Scientist: The target is a DUF4440 domain-containing protein from Pseudomonadota, and the binder is a 77-residue minibinder. The two starting sequences are these.
Target: MESDRDKDVQAIRSLVARQFNSISWREGETPDWAAFERDFLPDAALYASARPLRSQTTGQFIERMSGLVGKTLHSFEETVLGSRIHVFGNVAVAVIACENVENGMETNRNVEMMLLVKDEGVWRIAAQAWDRQDAANPVTSQVWEPEGRSP
Starting binder: MLTMEERLKDMKLMIEILKKDFSEYKDSEDFKESIREMKKNYKKAAEVVANPGEGAEEKFSKAEKKVRSILRAYFYG

Here is the predicted structure of the unmutated complex.
Amino acid sequence: MESDRDKDVQAIRSLVARQFNSISWREGETPDWAAFERDFLPDAALYASARPLRSQTTGQFIERMSGLVGKTLHSFEETVLGSRIHVFGNVAVAVIACENVENGMETNRNVEMMLLVKDEGVWRIAAQAWDRQDAANPVTSQVWEPEGRSP
Amino acid sequence: MLTMEERLKDMKLMIEILKKDFSEYKDSEDFKESIREMKKNYKKAAEVVANPGEGAEEKFSKAEKKVRSILRAYFYG
């Protein structure tokens, strides 16, 4: 027996997993940009950690990332350390602590925050922002509840 | 596994890619500082390649991480 909220939380968890899988690739492969883009609203805004701040479209993000693939970024694996998903009707937020492995060697961490909307039974990302781990903002599982926490 | 020389070439390319892809930021003081810091660390890494010694990998990796972390902040991290 699964409530409507439980179904929504699980759909968003699946979306997050799909997103991180779409941008993880092994050497000689490319990201699945079609799968990546599918989960966003057409006018979604992306906000990277660098300043000055300008929003990017999914198309700009894809184009810029594609310029790194196979050049300076030969492989990339992004995994979830923990997440929190809060659903209110047809809107939701997800806070995701992530760990990245670049070129099989460098490990780094960031937090991704998504604003999601449900329309015609489908959840999509309306906006996403992230920031990197630093001395003032350490990324640990103690900051938010791990995904798949046992009761 | 890339050699240190191949990784140095990648660091130079990272600077070039950032300048090209974010050229609309060229007049920002924050962006200029990002580029300056990347170039500073690229020079440190180049010096390690030219004169490797005790702890070369550690010194190179420190500079490499800095260049990559700056690039990452604009793109995906």
Where do they meet?

Colleague: Mostly along helices 1 and 3 of the binder and the loop after helix 1. On the target, the site combines a helix with R64, M65 and L68, a loop with K71, T72 and H74, strands carrying E102, E106 and N108, and another loop running from A48 to Q56. It is therefore part greasy and part charged, with acids on the strands and arginines at R54 and R64. Every structure and every outcome we discuss is computed; no binder here has been made or tested, so the binding effects are predictions.

Scientist: The first trial joins three mutations, Y25L/L71F/F75A. Position 25 is in the loop after helix 1, and the other two are on helix 3. How does it fare?

Colleague: It scores below the starting design, which stays the reference. Binder F75 lies against the target's R64 and L68, and A75 has only marginal contact there. L25 keeps the target's P52 but loses R54, while F71 still meets L68. Losing the large aromatic side chain at 75 may hurt, but the three changes come together, so none can be blamed alone.

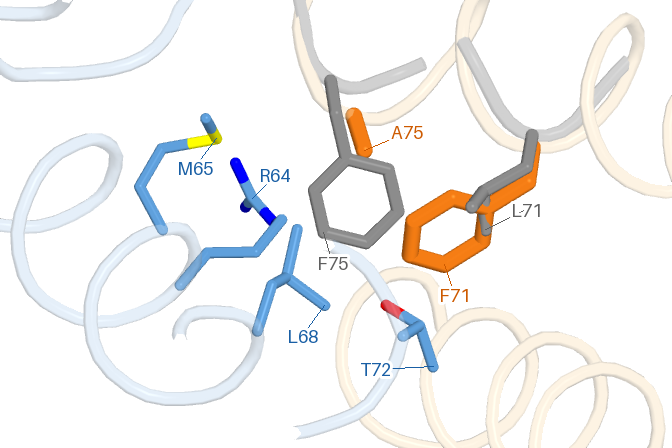
Close-up of F75A and L71F, with target residues R64, M65, L68 and T72. In every panel, a dashed line is a polar contact in that particular model; the description keeps to bonds found in a majority of the models.

Scientist: Next is R72N, a single mutation on helix 3. Does the arginine matter?

Colleague: Predicted binding is about the same, so the reference is unchanged. R72 forms salt bridges with the target's E102 and E106 and touches N108. N72 keeps only a hydrogen bond to E102. Elsewhere, the binder's S69 gains a hydrogen bond to the target's R132, which may help offset the lost charge pairing.

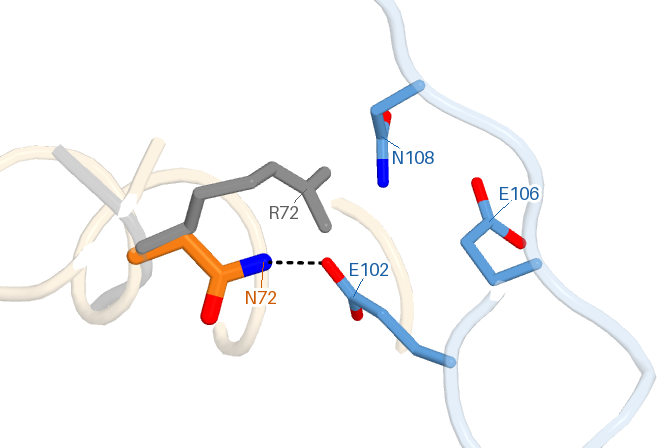
Close-up of R72N, with target residues E102, E106 and N108.

Scientist: K65T is also on helix 3, nearer its start. What does removing that positive charge do?

Colleague: Almost nothing: it scores level with the reference, which is kept. Both K65 and T65 sit only at the fringe of the target's E106. The binder's R68 loses its hydrogen bond to the backbone of T72, yet the prediction hardly moves. Presumably a side chain with so little contact has little to lose.

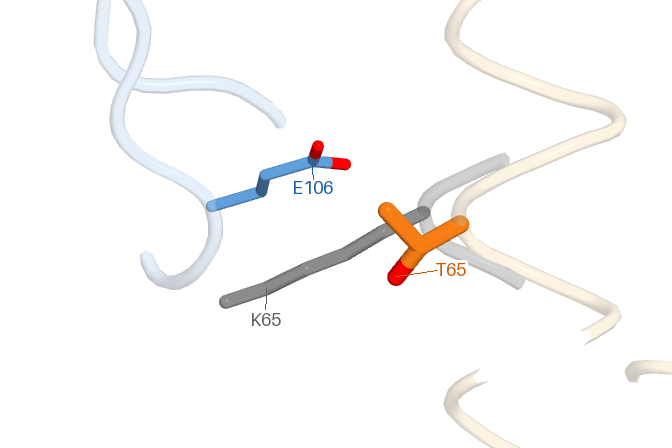
Close-up of K65T, with target residue E106.

Scientist: Now R72K/A73L/G77L, three mutations near the end of the binder. What happens?

Colleague: It underperforms the reference in silico by a wide margin and is dropped. In the reference, A73 rests on the target's A50 and its backbone hydrogen-bonds with S49 and A50, while the backbone of G77 bonds to S49 and W130. The model can't place the new complex reliably, so its contacts can't be read. Added bulk at 73 and 77 is a plausible cause, but the trial doesn't separate them, or clear R72K.

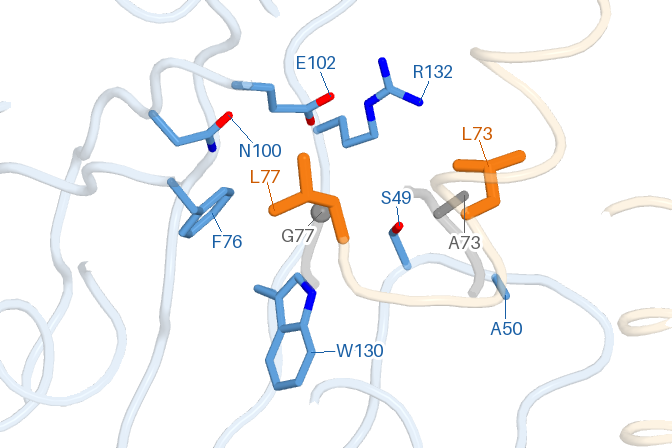
Close-up of G77L and A73L, with target residues S49, A50, F76, N100, E102, W130 and R132.

Scientist: The next trial, F22D/K65E/R72D, puts three acids into the binder, one in the loop after helix 1 and two on helix 3. Stronger or weaker?

Colleague: Weaker, by prediction, so the reference holds. D22 loses the contact F22 makes with the target's R64. E65 now sits close to E106, and D72 close to E102, acid facing acid in both cases. D72 does gain a salt bridge with the target's R132, but that evidently isn't enough. Charge repulsion is the likely theme, though the lost F22 contact may contribute too.

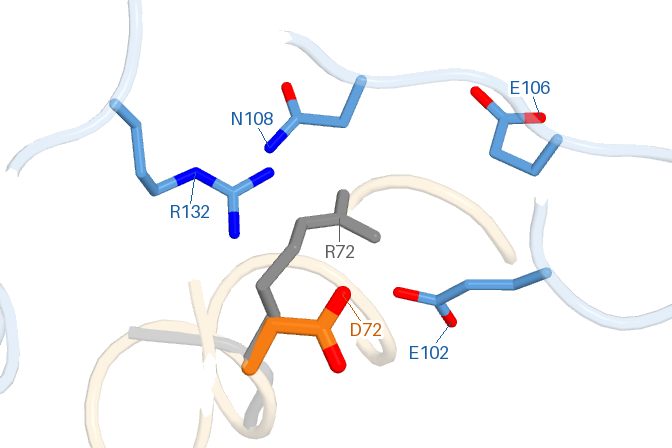
Close-up of R72D, with target residues E102, E106, N108 and R132.

Scientist: Back to position 75, this time with F75Y alone. What does one added hydroxyl do?

Colleague: It outperforms the reference in silico and becomes the new one. Y75 keeps the target's R64 and L68 and adds M65. Nearby changes are mixed: the backbone of the binder's Y76 gains a hydrogen bond to N110, but Y76 leaves L68 and the backbone of G77 loses W130. My inference is that tyrosine suits this mixed surface because it keeps the aromatic ring and adds some polarity.

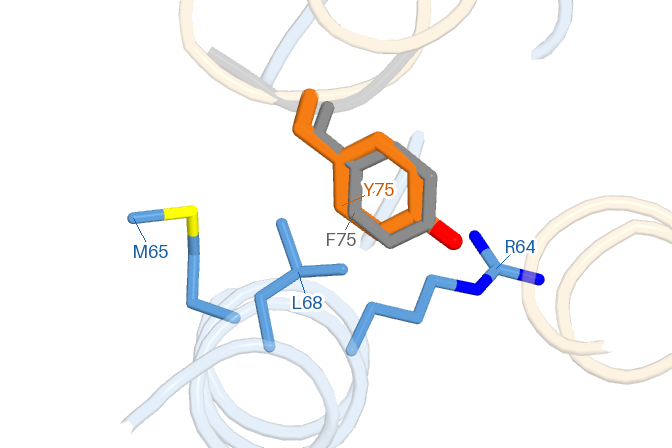
Close-up of F75Y, with target residues R64, M65 and L68.

Scientist: On top of F75Y comes L2R/Y25L/D30E: one mutation near the start of the chain, one in the loop after helix 1, one on helix 2. What is the result?

Colleague: Predicted binding is stronger, and all three mutations are carried forward. L2 has no steady contact, whereas R2 just reaches the target's H74. L25 still touches P52 and R54, without the hydrogen bond Y25 makes to the backbone of R54. E30 meets P52 where D30 meets R51. The contact changes are modest and don't show which mutation helps. Y25L also appears in the losing first trial, so its own effect remains open.

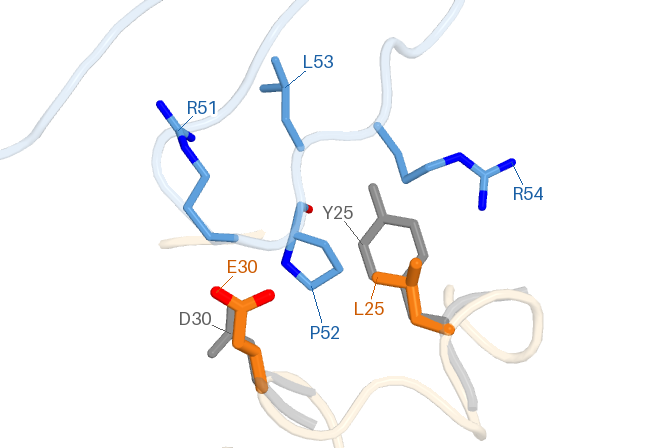
Close-up of Y25L and D30E, with target residues R51, P52, L53 and R54.

Scientist: With Y75 now in the reference, Y75W tries a larger aromatic side chain. Does it gain anything?

Colleague: No, it is expected to reduce affinity, so Y75 remains. The contacts don't explain why: W75 still touches the target's R64, M65 and L68, and even gains a hydrogen bond to the backbone of R64 and another from its own backbone to W130. The extra size may fit less well, but that is only a guess.

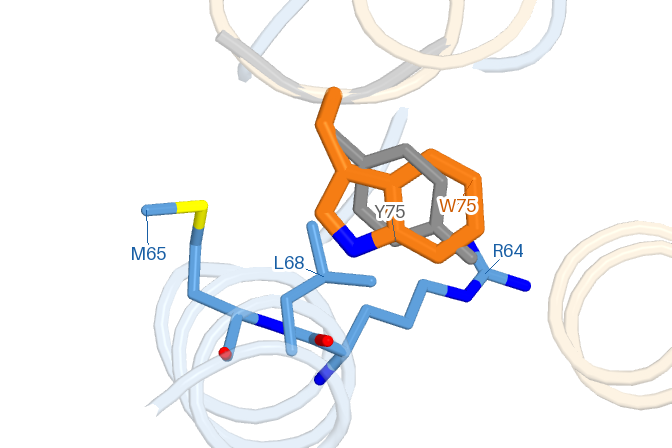
Close-up of Y75W, with target residues R64, M65 and L68.

Scientist: L13H/R68D/Y74F touches helix 1 once and helix 3 twice. Where does it land?

Colleague: Far below the reference, which is kept. R68 has salt bridges with the target's E102 and E106 and a hydrogen bond to the backbone of T72; D68 has no lasting contact. H13 loses T72 and only grazes K71, while F74 still rests on A50. Swapping a positive charge for a negative one beside two acids is the most suspicious change, although the trial doesn't isolate it.

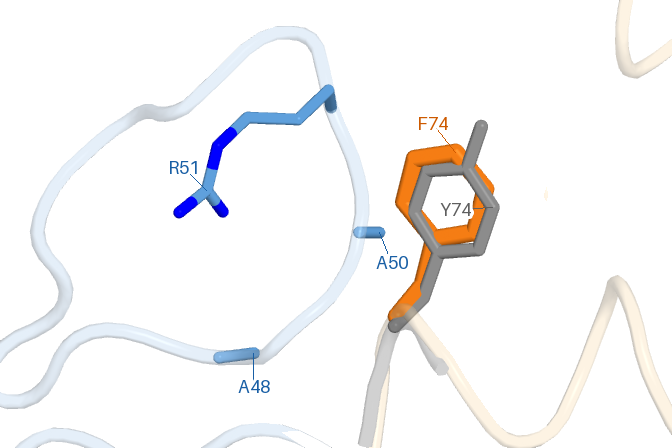
Close-up of Y74F, with target residues A48, A50 and R51.

Scientist: A73K places a long, charged side chain on helix 3. Is it tolerated?

Colleague: Yes, it scores level with the reference, though without a gain to justify carrying it forward. K73 keeps the backbone hydrogen bonds with the target's S49 and A50, stays against A50 and also touches R132. L25 loses P52, while R72 gains a hydrogen bond to N108. Lysine's flexibility may let it avoid crowding the loop.

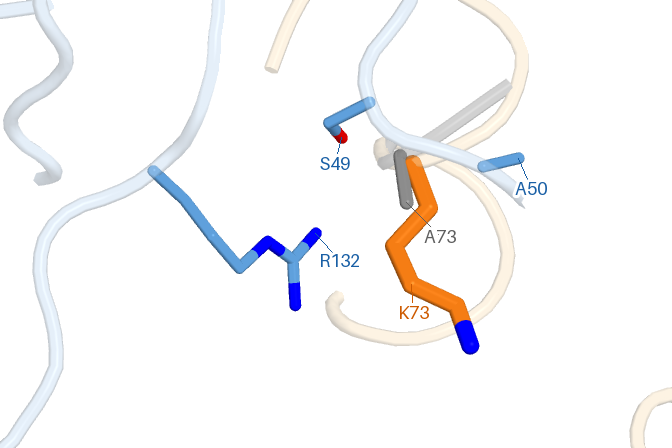
Close-up of A73K, with target residues S49, A50 and R132.

Scientist: Position 73 returns in R2T/A73F/Y74V, alongside its neighbor and the residue near the start of the chain. What does the prediction say?

Colleague: Much weaker binding, so the reference is untouched. As with the trio containing A73L, the model has no trustworthy placement, and no new contacts can be read. What is at stake is A73's close fit against the target's S49 and A50, Y74's contact with A50 and R2's slight touch on H74. A bulky ring at 73 could plausibly disturb that fit, but the other two mutations can't be excluded.

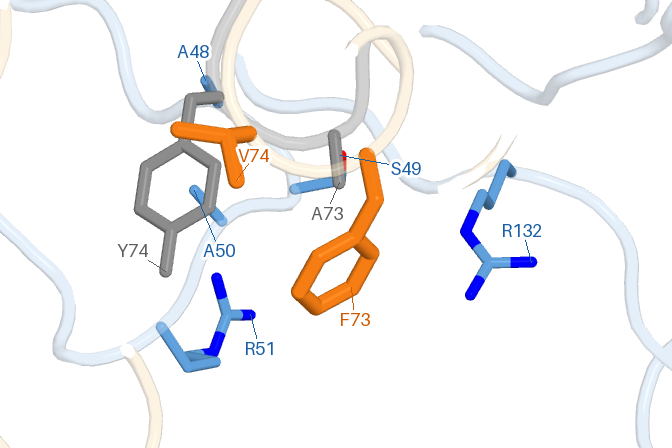
Close-up of A73F and Y74V, with target residues A48, S49, A50, R51 and R132.

Scientist: D10E, on helix 1, keeps the charge and lengthens the side chain by one carbon. Is that enough to matter?

Colleague: It is: D10E is expected to enhance affinity, and it joins the reference. D10 makes only slight contact with the target's K71, T72 and H74. E10 sits firmly against T72 and H74 and hydrogen-bonds to H74. The binder's R2 also gains a salt bridge with E27 and a hydrogen bond to H74. The longer reach probably explains E10's better contact.

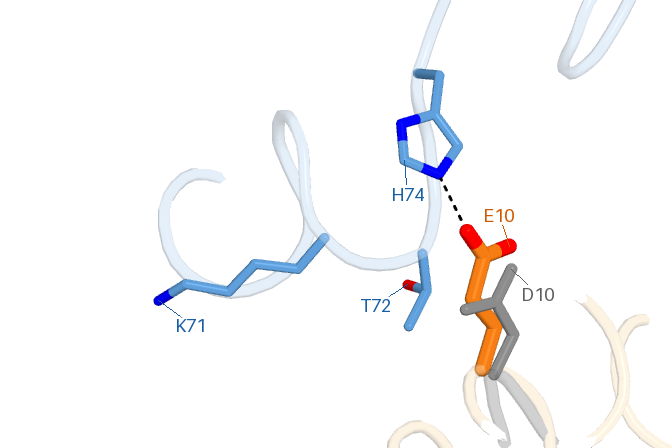
Close-up of D10E, with target residues K71, T72 and H74.

Scientist: E10D/S61R/A73S reverses that mutation and adds two on helix 3. How does it compare?

Colleague: It scores below the reference and isn't kept. D10 still reaches T72 and hydrogen-bonds to H74, but has less contact with H74, and R2 loses its salt bridge with the target's E27. S73 preserves every contact of A73, and R61 only brushes M105. The shorter acid is a reasonable suspect, in line with the D10E result, but the trial can't prove it.

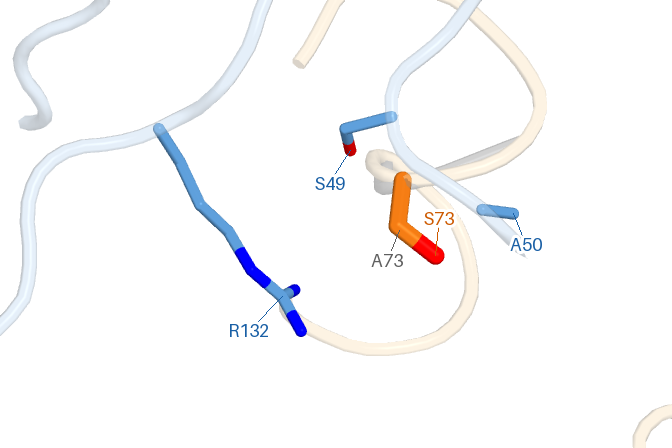
Close-up of A73S, with target residues S49, A50 and R132.

Scientist: R2Y swaps the charge near the start of the chain for an aromatic ring. Which does the site prefer?

Colleague: Neither, as far as the prediction can tell; the two score alike, and R2 stays. R2 has a salt bridge with the target's E27 and a hydrogen bond to H74. Y2 hydrogen-bonds to both and still lies against H74. Polar contact with these two residues seems achievable with or without a full charge.

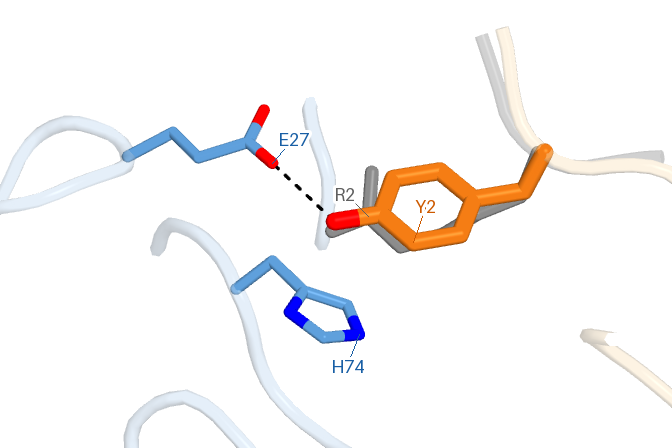
Close-up of R2Y, with target residues E27 and H74.

Scientist: E24D shortens an acid in the loop after helix 1. Does the length count here as well?

Colleague: Not noticeably. Predicted binding is essentially unchanged, and E24 remains in the reference. E24 forms a salt bridge with the target's R64, and D24 forms one with R54 instead. With two arginines nearby, either acid can probably find a partner.

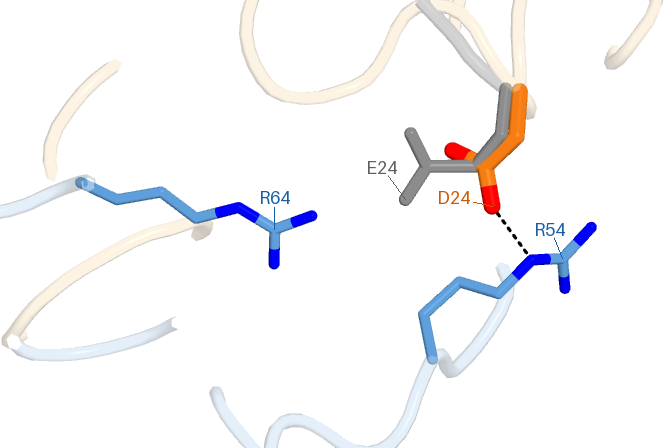
Close-up of E24D, with target residues R54 and R64.

Scientist: M4L, on helix 1, exchanges one greasy side chain for another. Any effect?

Colleague: None worth carrying forward; it performs on a par with the reference. Neither M4 nor L4 has a steady contact with the target, which fits the flat result.

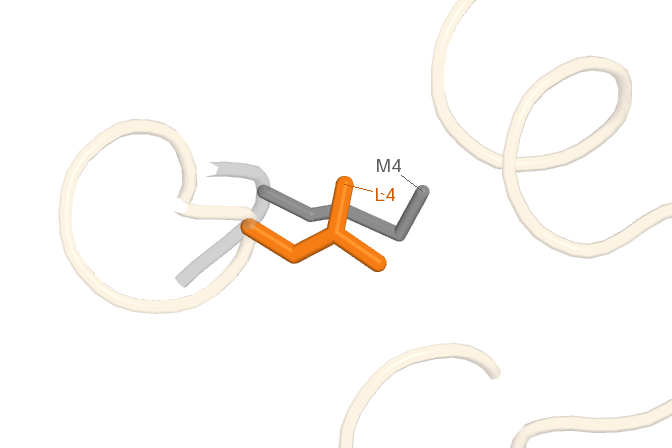
Close-up of M4L, with no target residue close enough to be drawn.

Scientist: S61R now stands alone on helix 3. Does the new positive charge find anything?

Colleague: Very little, and the score matches the reference, which stays. S61 has no steady contact, and R61 only skims the target's M105. It finds no acid to pair with, so a neutral result is unsurprising. It also makes S61R an unlikely culprit in the trio with E10D and A73S.

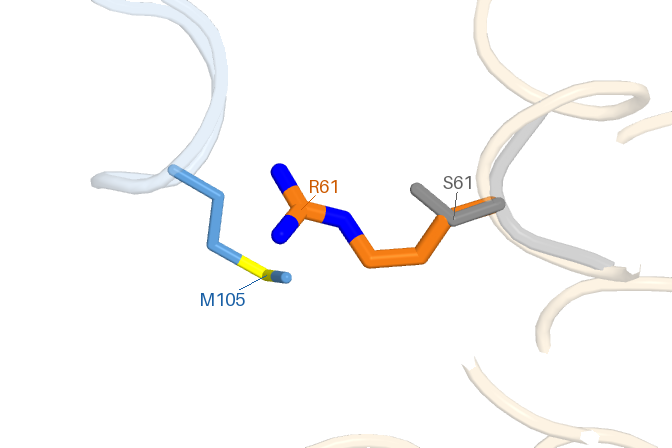
Close-up of S61R, with target residue M105.

Scientist: Which design is best overall, then?

Colleague: The one set by D10E, which combines L2R, D10E, Y25L, D30E and F75Y. It scores far above the starting design, and its interface is modelled with confidence.
Best design: MRTMEERLKEMKLMIEILKKDFSELKDSEEFKESIREMKKNYKKAAEVVANPGEGAEEKFSKAEKKVRSILRAYYYG

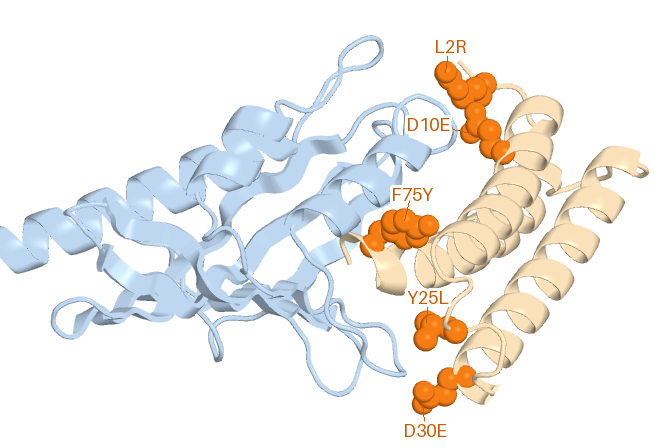
The whole final complex, with the target pale blue, the binder pale orange, and the side chains that differ from the start shown as orange spheres.

Scientist: What does this target want from a binder?

Colleague: The predictions favor an aromatic side chain at 75, against the target's R64, M65 and L68. Tyrosine beats both phenylalanine and tryptophan in single swaps; alanine appears only in a losing trio. At 10, they favor glutamate over aspartate, for its contact with T72 and H74.

Facing E102 and E106, positive charge is the natural match. R68 looks important, though its only replacement, aspartate, comes within a losing trio. R72 is more replaceable: asparagine is neutral, while aspartate appears only in a losing combination. New acids near those two glutamates are best avoided.

At 73, beside S49 and A50, alanine is a safe choice and lysine is tolerated. Leucine and phenylalanine occur only in trios that fail badly, so large, greasy side chains there are a risk, not a proven fault. An acid at 24 suits R54 and R64, whichever its length, and at 2 either arginine or tyrosine can serve E27 and H74.

Positions 4, 61 and 65 have little or no contact, and their single swaps change nothing noticeable. The effort is better spent where the binder already meets the target.